Q: What surface does this nanobody cover on its target, an integron cassette protein with an Hfx-Cass5 domain from Alteromonadales?

Target: MELIERVEVLENGQLILVLASGGNSSYQYIYREAAEVKWDSNLKAFTSPPPREWSHSDWFHHILKVAKNCNINLATNNQTTWVNIPTDVKNGMLVDKNT

Starting nanobody: DVQLVESGGGLVQAGGSLRLSCAASGFTMIDYLMYWGRQAPGKGREWVSGIGSGTNGAAYASSVKGRFTISRDNAKNTLYLQMNNLKPEDTALYYCVKLGVLYDEDTGTAEVYEYWGQGTQVTVSS

Predicted complex (target, then binder):
């Protein structure tokens, strides 16, 4: 399990998921999924593309799914920080079991 | 219960077209990011296309962009994949996928889990 240290929307609209471990050089091979998810070794993060039609909640779920296809199980915890993420957007990322 | 039932697969010649359907029950499809994935013989599962929640648009793997079109009929709670100009490398079992999130408020733990259909076979002959 890889713990997400920070979930952040950058000024250019990219969603990034920064890993507490700092990641692994093999994570660069996520590009082989051809799913527009990239590993940024400087940010230590999985990243979405710049401004897109999907919501940030859609990109959050997509990044988790694409990583899982590569046997990288991403998870938040109570130490995860949320930067530039409005509460309603965070709720859309996390709450799936209500109703 | 969540159910996903794929249909529309078959045998087709290269250059041909097929339209896949995924009938969903147990949830309201428009509220979720929905996917088509595929698994070819001897390969792992591959993401093909996704359609965003709400009125959000579509995205495609580079290998299918320009040939495949994902769409959703919200009244029928049904996802579609129109596949044109099919190639032998498109031969695979195609799956409809709905993502869920398991969130524990006490620990702050959120992780993704998947609901899968049984798949529909697409075979493209040269």
């Amino acid at each position: 399990m890889e713990l997400i240290e920070r979930v952040e929307v950058l000024e250019n609209g990219q969603l990034i998921l920064v890993l507490a471990s700092g990641g692994n050089s093999s994570y660069q091979y996520i590009y082989r999924e051809a799913a527009e998810v990239k590993w940024d070794s400087n940010l230590k993060a999985f990243t979405s593309p710049p401004p897109r039609e999907w919501s940030h909640s859609d990109w959050f779920h997509h990044i988790l799914k694409v990583a899982k296809n590569c046997n990288i199980n991403l998870a938040t915890n109570n130490q995860t920080t949320w930067v530039n993420i409005p509460t309603d957007v965070k709720n859309g990322m996390l709450v799936d079991k209500n109703t | 219960d969540v159910q996903l039932v794929e249909s529309g697969g078959g045998l087709v010649q290269a250059g041909g077209s097929l339209r896949l359907s995924c009938a969903a029950s147990g949830f309201t499809m428009i509220d979720y990011l929905m996917y088509w994935g595929r698994q070819a013989p001897g390969k792992g599962r591959e993401w093909v296309s996704g359609i965003g929640s709400g009125t959000n648009g579509a995205a495609y793997a580079s290998s299918v962009k320009g040939r495949f079109t994902i769409s959703r009929d919200n009244a029928k709670n049904t996802l579609y994949l129109q596949m044109n100009n099919l190639k032998p490398e498109d031969t695979a079992l195609y799956y409809c996928v709905k993502l869920g999130v398991l969130y524990d408020e006490d620990t702050g733990t959120a992780e993704v889990y998947e609901y899968w259909g049984q798949g529909t076979q697409v075979t493209v002959s040269s």

A: Numbering each chain sequentially, it covers the target's helical stretch from D58 to K68, the loop at W54, and the segments around T76 and L94. All structures and binding changes here are computed, with no measurement to confirm them.

Q: In the first round, how do the binder replacements Y32H, L33P and G100R affect recognition of the target?

A: Predicted recognition suffers, so the starting design remains the running best. In CDR1, H32 loses the hydrogen bond to target D96, and P33 gives up leucine's packing against target W54, D58 and H62. CDR3's R100 gains a salt bridge to D96, apparently too little compensation.

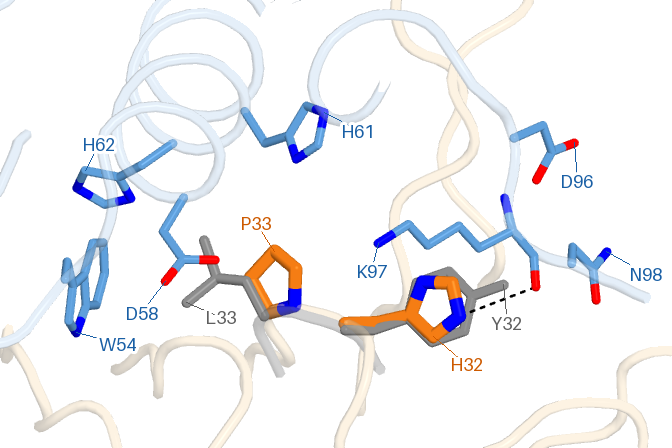
Y32H and L33P, old side chains gray and new orange, with target residues including W54, H62 and D96 in blue. Dashes in these pictures mark polar contacts in a single prediction; only those that persist from model to model count as bonds in the text.

Q: Is binding diminished by E111M in CDR3?

A: No, predicted binding is about the same, and the replacement is not kept. Methionine rests against target A75 as glutamate did, so the charge seems dispensable.

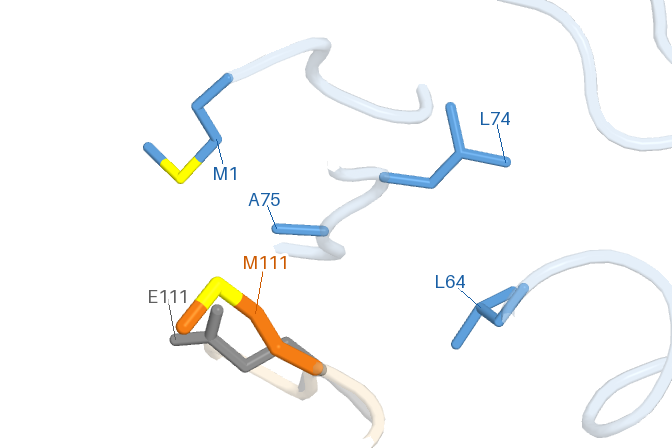
E111M with target M1 and A75.

Q: How would L33P, T55G and E114D change the interaction?

A: They would greatly weaken it, the predictions say. No reliable pose emerges, so the new contacts are unknown. Binder T55 had no stable contact, but L33's packing and E114's salt bridge to target K65 are both at stake.

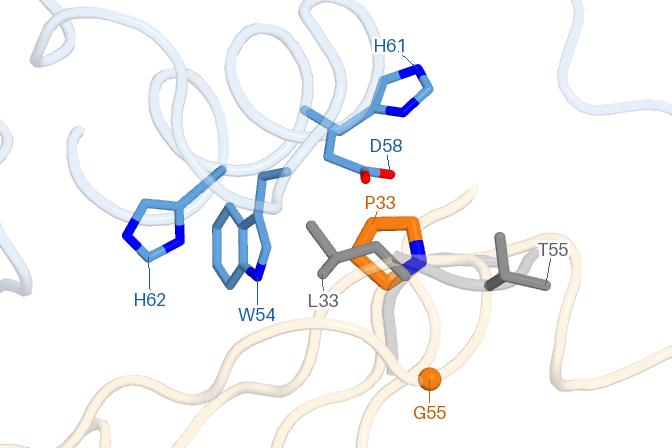
L33P and T55G with target W54, D58 and H62.

Q: After I51M, S53P and G108R, does the binder bind more or less avidly?

A: Far less avidly in the model, which cannot place it confidently. Binder I51 only grazed target W54, while G108's backbone bonded to target T76 and N77. CDR2's S53 bonded to target D58 through backbone and side chain; proline lacks both donors, which may contribute.

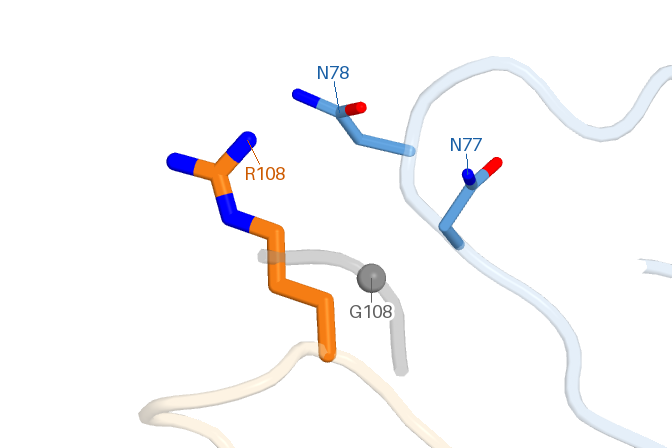
G108R with target N77 and N78.

Q: I wonder what A110T, E111M and V112I, all in CDR3, do to recognition.

A: Predicted recognition improves, making this the running best. T110 keeps a backbone bond to target T76 and reaches target L94. M111 adds contact with target M1, and I112 packs against target L64 and K65. Fuller nonpolar packing plausibly outweighs a few contacts lost elsewhere in the loop.

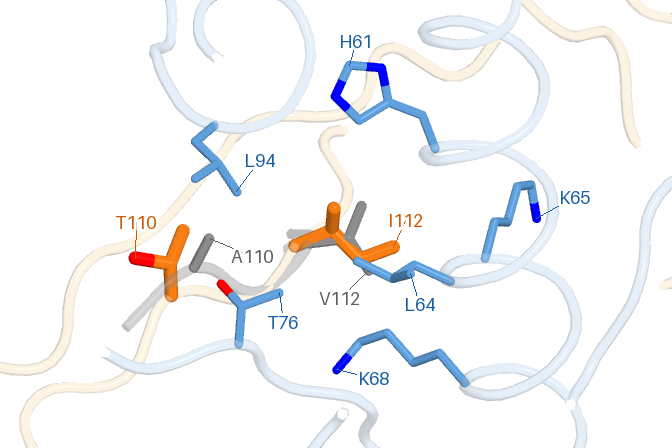
A110T and V112I with target L64, K65, T76 and L94.

Q: Does Y113D diminish binding?

A: No, predicted binding is enhanced, and this becomes the running best. The CDR3 tyrosine only brushed target D96, and aspartate has no lasting contact, so the benefit looks indirect. Binder E114 gains a salt bridge to target K68, and extra negative charge may suit the nearby lysines.

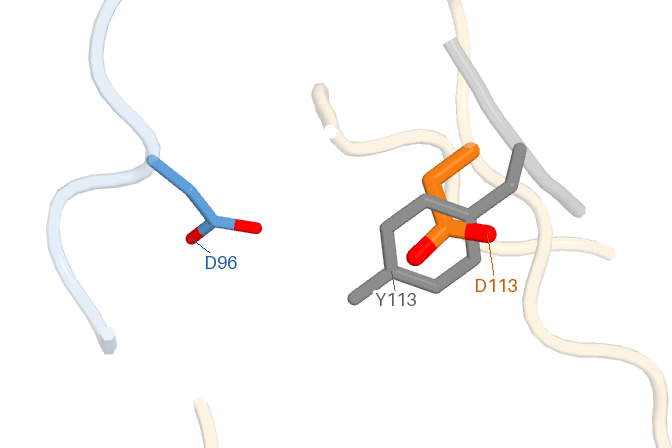
Y113D with target D96.

Q: How would Y32H, L33P and T110A alter the interaction?

A: They are expected to weaken it greatly, so the running best stands. H32 loses hydrogen bonds to target D96 and N98, P33 scarcely reaches the target helix, and A110 loses target L94. Any of these could contribute.

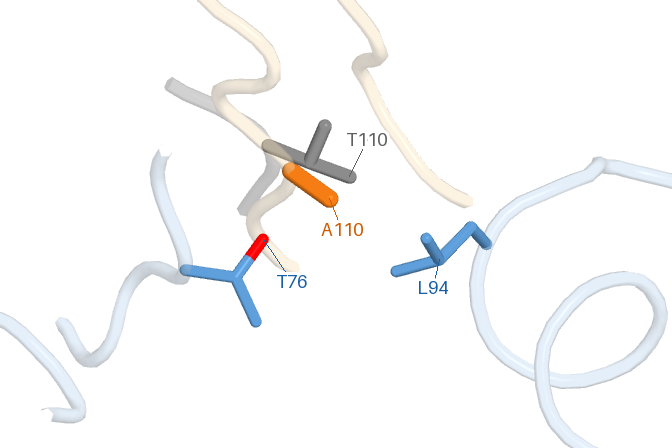
T110A with target T76 and L94.

Q: With L33W, is binding more or less avid?

A: Much less avid, by prediction. Tryptophan touches the same target residues as leucine, but binder Y32 and Y35 lose their hydrogen bonds to target D96 and H62. The bulky ring probably disturbs its neighbours.

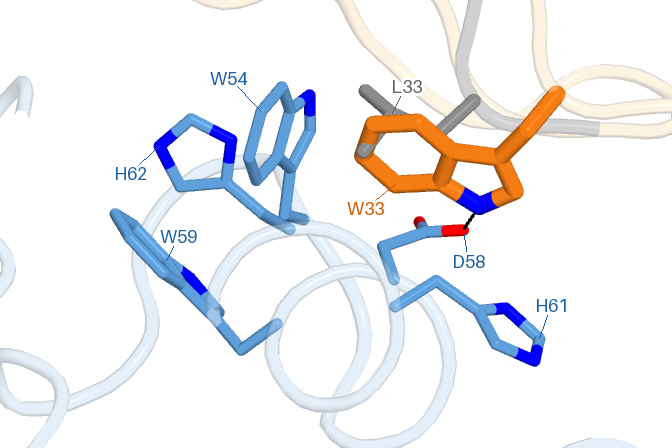
L33W with target W54, D58 and H62.

Q: What effect does T110A alone have on recognition?

A: Modelled recognition suffers badly. Alanine preserves backbone bonding to target T76 but falls short of target L94, and binder V101 and T109 also lose packing. Threonine's branched side chain seems to help seat CDR3.

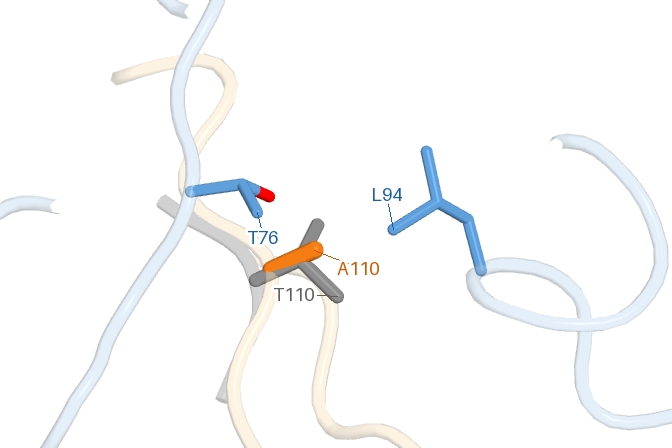
T110A with target T76 and L94.

Q: Is binding diminished by G100Y, G108Q and T109F in CDR3?

A: Yes, predicted binding is diminished. Q108 meets target N78, F109 extends threonine's contacts to target L3 and N77, and Y100 still only skims target D96. Binder V101, I112 and E114 each lose some packing, so the added bulk may shift the loop.

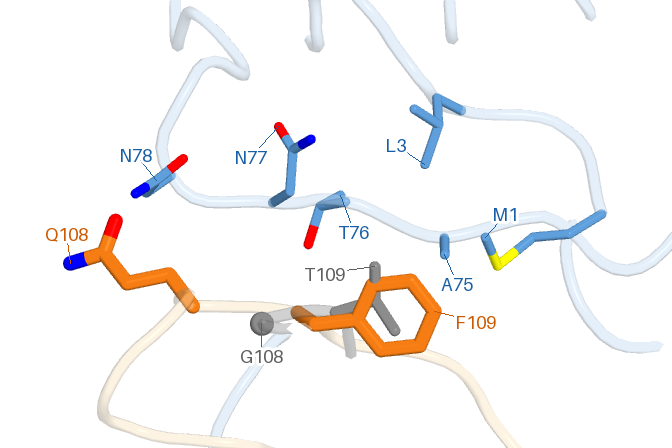
T109F and G108Q with target L3, N77 and N78.

Q: How would L33P, T110A and I112V change the interaction?

A: They would weaken it sharply, according to the model. Each loses packing: P33 with target W54 and H62, A110 with target L94, and V112 with target H61. New backbone bonds to target N78 apparently cannot make up for that.

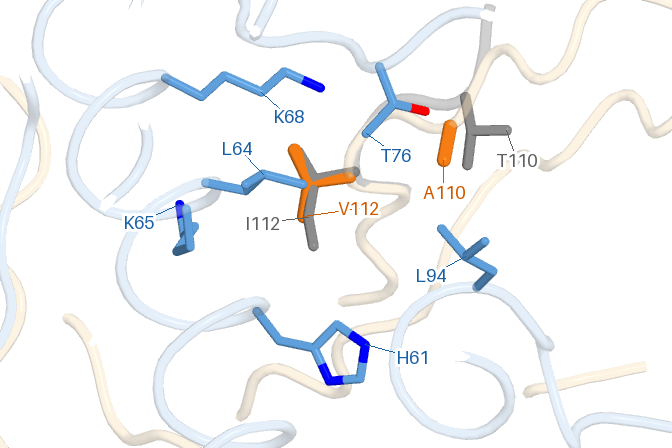
T110A and I112V with target H61, L64 and L94.

Q: After L33S, does the binder hold on more or less avidly?

A: Far less avidly, the prediction suggests. Serine hydrogen-bonds to target D58 but abandons leucine's packing, and binder Y35 loses target H62. A small polar group seems a poor substitute against these aromatic rings.

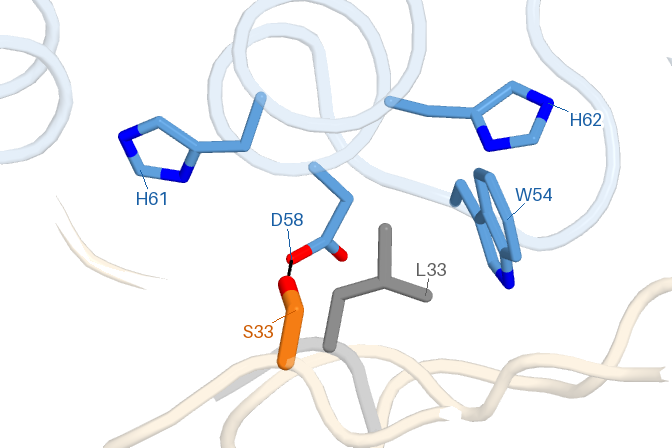
L33S with target W54, D58 and H62.

Q: And how does L33V affect recognition?

A: Predicted recognition suffers, though less than with serine. Valine still touches target D58 but misses W54 and H62. Nonpolar character evidently needs the right reach too.

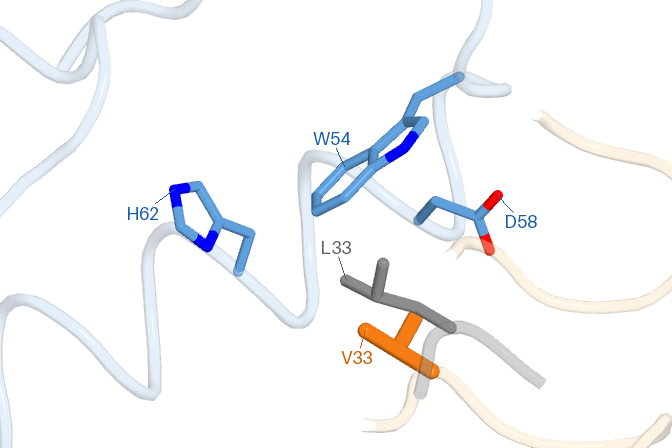
L33V with target W54, D58 and H62.

Q: Do T28Y, Y32K and T110L diminish binding?

A: Yes, computed binding falls. Binder position 28 stays out of steady contact, K32 forms a salt bridge with target D96, and L110 keeps target L94 while adding F60. Those look favourable, but CDR2's N56 loses target W54 and D58. Which replacement is responsible is unclear.

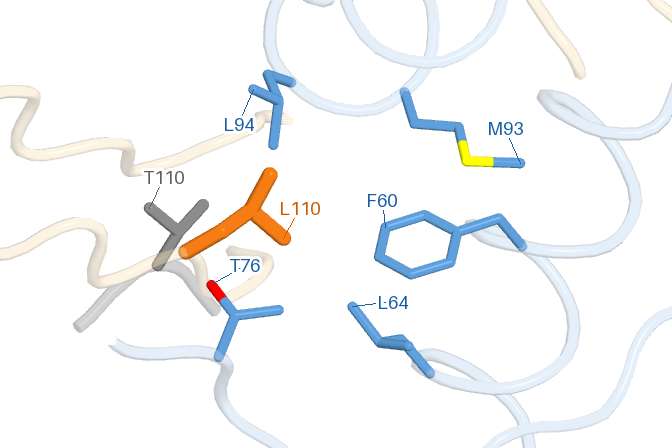
T110L with target F60, T76 and L94.

Q: What would Y32T, Y35H and V101H do to the interaction?

A: They are predicted to weaken it greatly. T32 loses its hold on target D96 and N98, and CDR1's H35 loses target H62. H101 adds hydrogen bonds to target H61, M93 and D96, yet these apparently cannot offset losing both tyrosines.

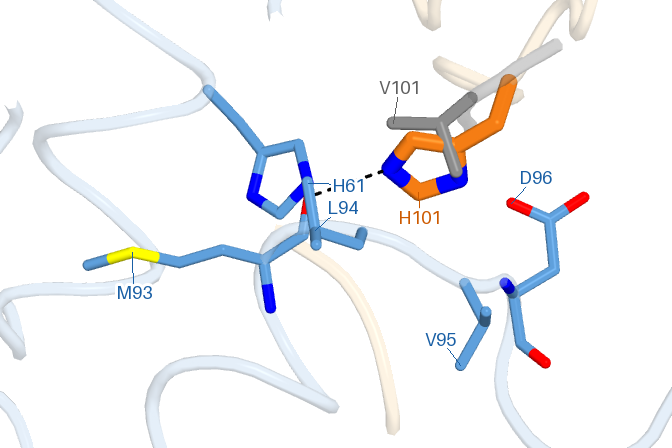
V101H with target H61, M93 and D96.

Q: After Y35D, L99M and T109I, is binding more or less avid?

A: Less avid, it seems from the model. D35 gains a salt bridge to target K65 but surrenders H62. M99 keeps leucine's contacts with target H61 and K65, while I109 loses target A75. The missing tyrosine ring is a plausible cause, though not isolated.

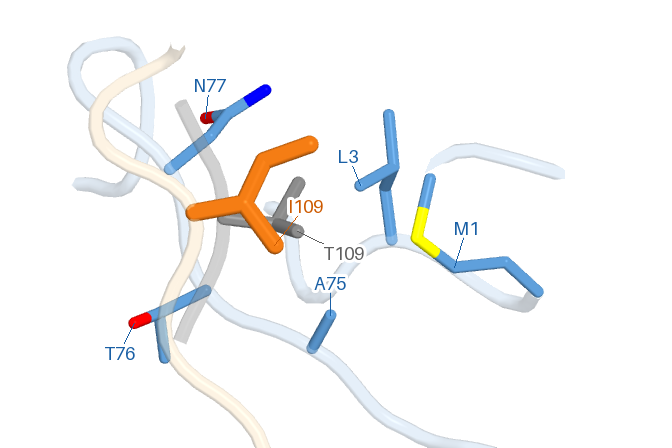
T109I with target M1 and A75.

Q: How do G57L, V101I and E114L affect recognition?

A: Predicted recognition suffers. L114 cannot form glutamate's salt bridges to target K65 and K68. CDR2's L57 trades a backbone bond to target E53 for packing, and neighbouring N56 loses its contacts. These losses probably outweigh I101's added contact with target D96.

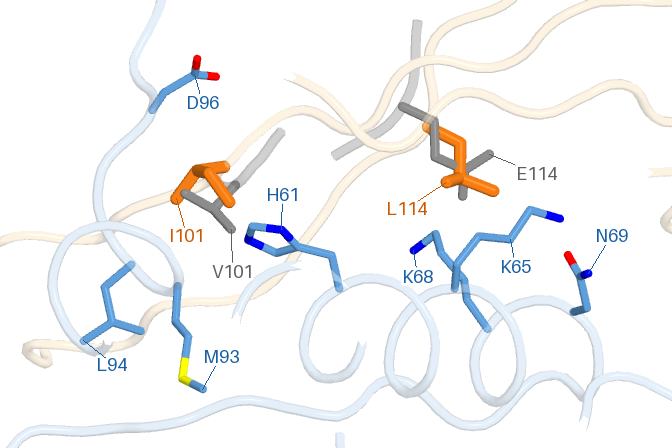
V101I and E114L with target K65, K68 and L94.

Q: Which design comes out best overall?

A: The one carrying A110T, E111M, V112I and Y113D. It is predicted to bind far better than the start, with moderate confidence in its interface.

Final nanobody: DVQLVESGGGLVQAGGSLRLSCAASGFTMIDYLMYWGRQAPGKGREWVSGIGSGTNGAAYASSVKGRFTISRDNAKNTLYLQMNNLKPEDTALYYCVKLGVLYDEDTGTTMIDEYWGQGTQVTVSS

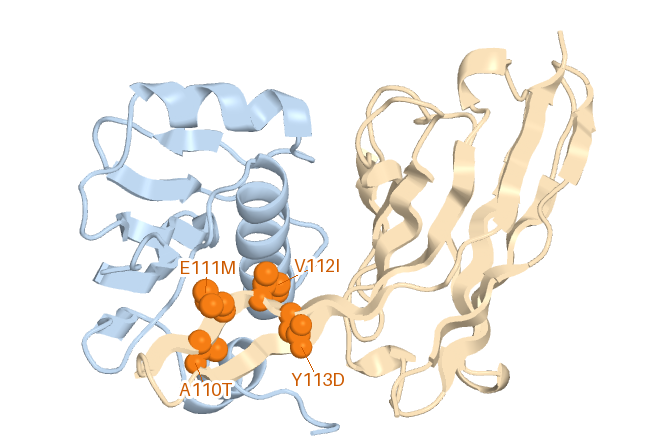
The final complex, target pale blue and binder pale orange, with changed side chains as orange spheres.

Q: What does this target want from a binder?

A: The predictions most clearly favor leucine at binder position 33, fitted against target W54, D58 and H62, and threonine over alanine at 110, reaching target L94. Aspartate is favored over tyrosine at 113, probably for indirect reasons.

Evidence from combined replacements is less certain. It supports binder tyrosines at 32 and 35 for target D96 and H62, S53's hydrogen bonds to target D58, nonpolar packing at 111 and 112, and glutamate at 114 facing target K65 and K68.

The predictions argue against shrinking or enlarging binder L33, against proline at 33 or 53, and against trading established contacts for new ones, since an extra salt bridge or hydrogen bond repeatedly appears in designs expected to bind less well.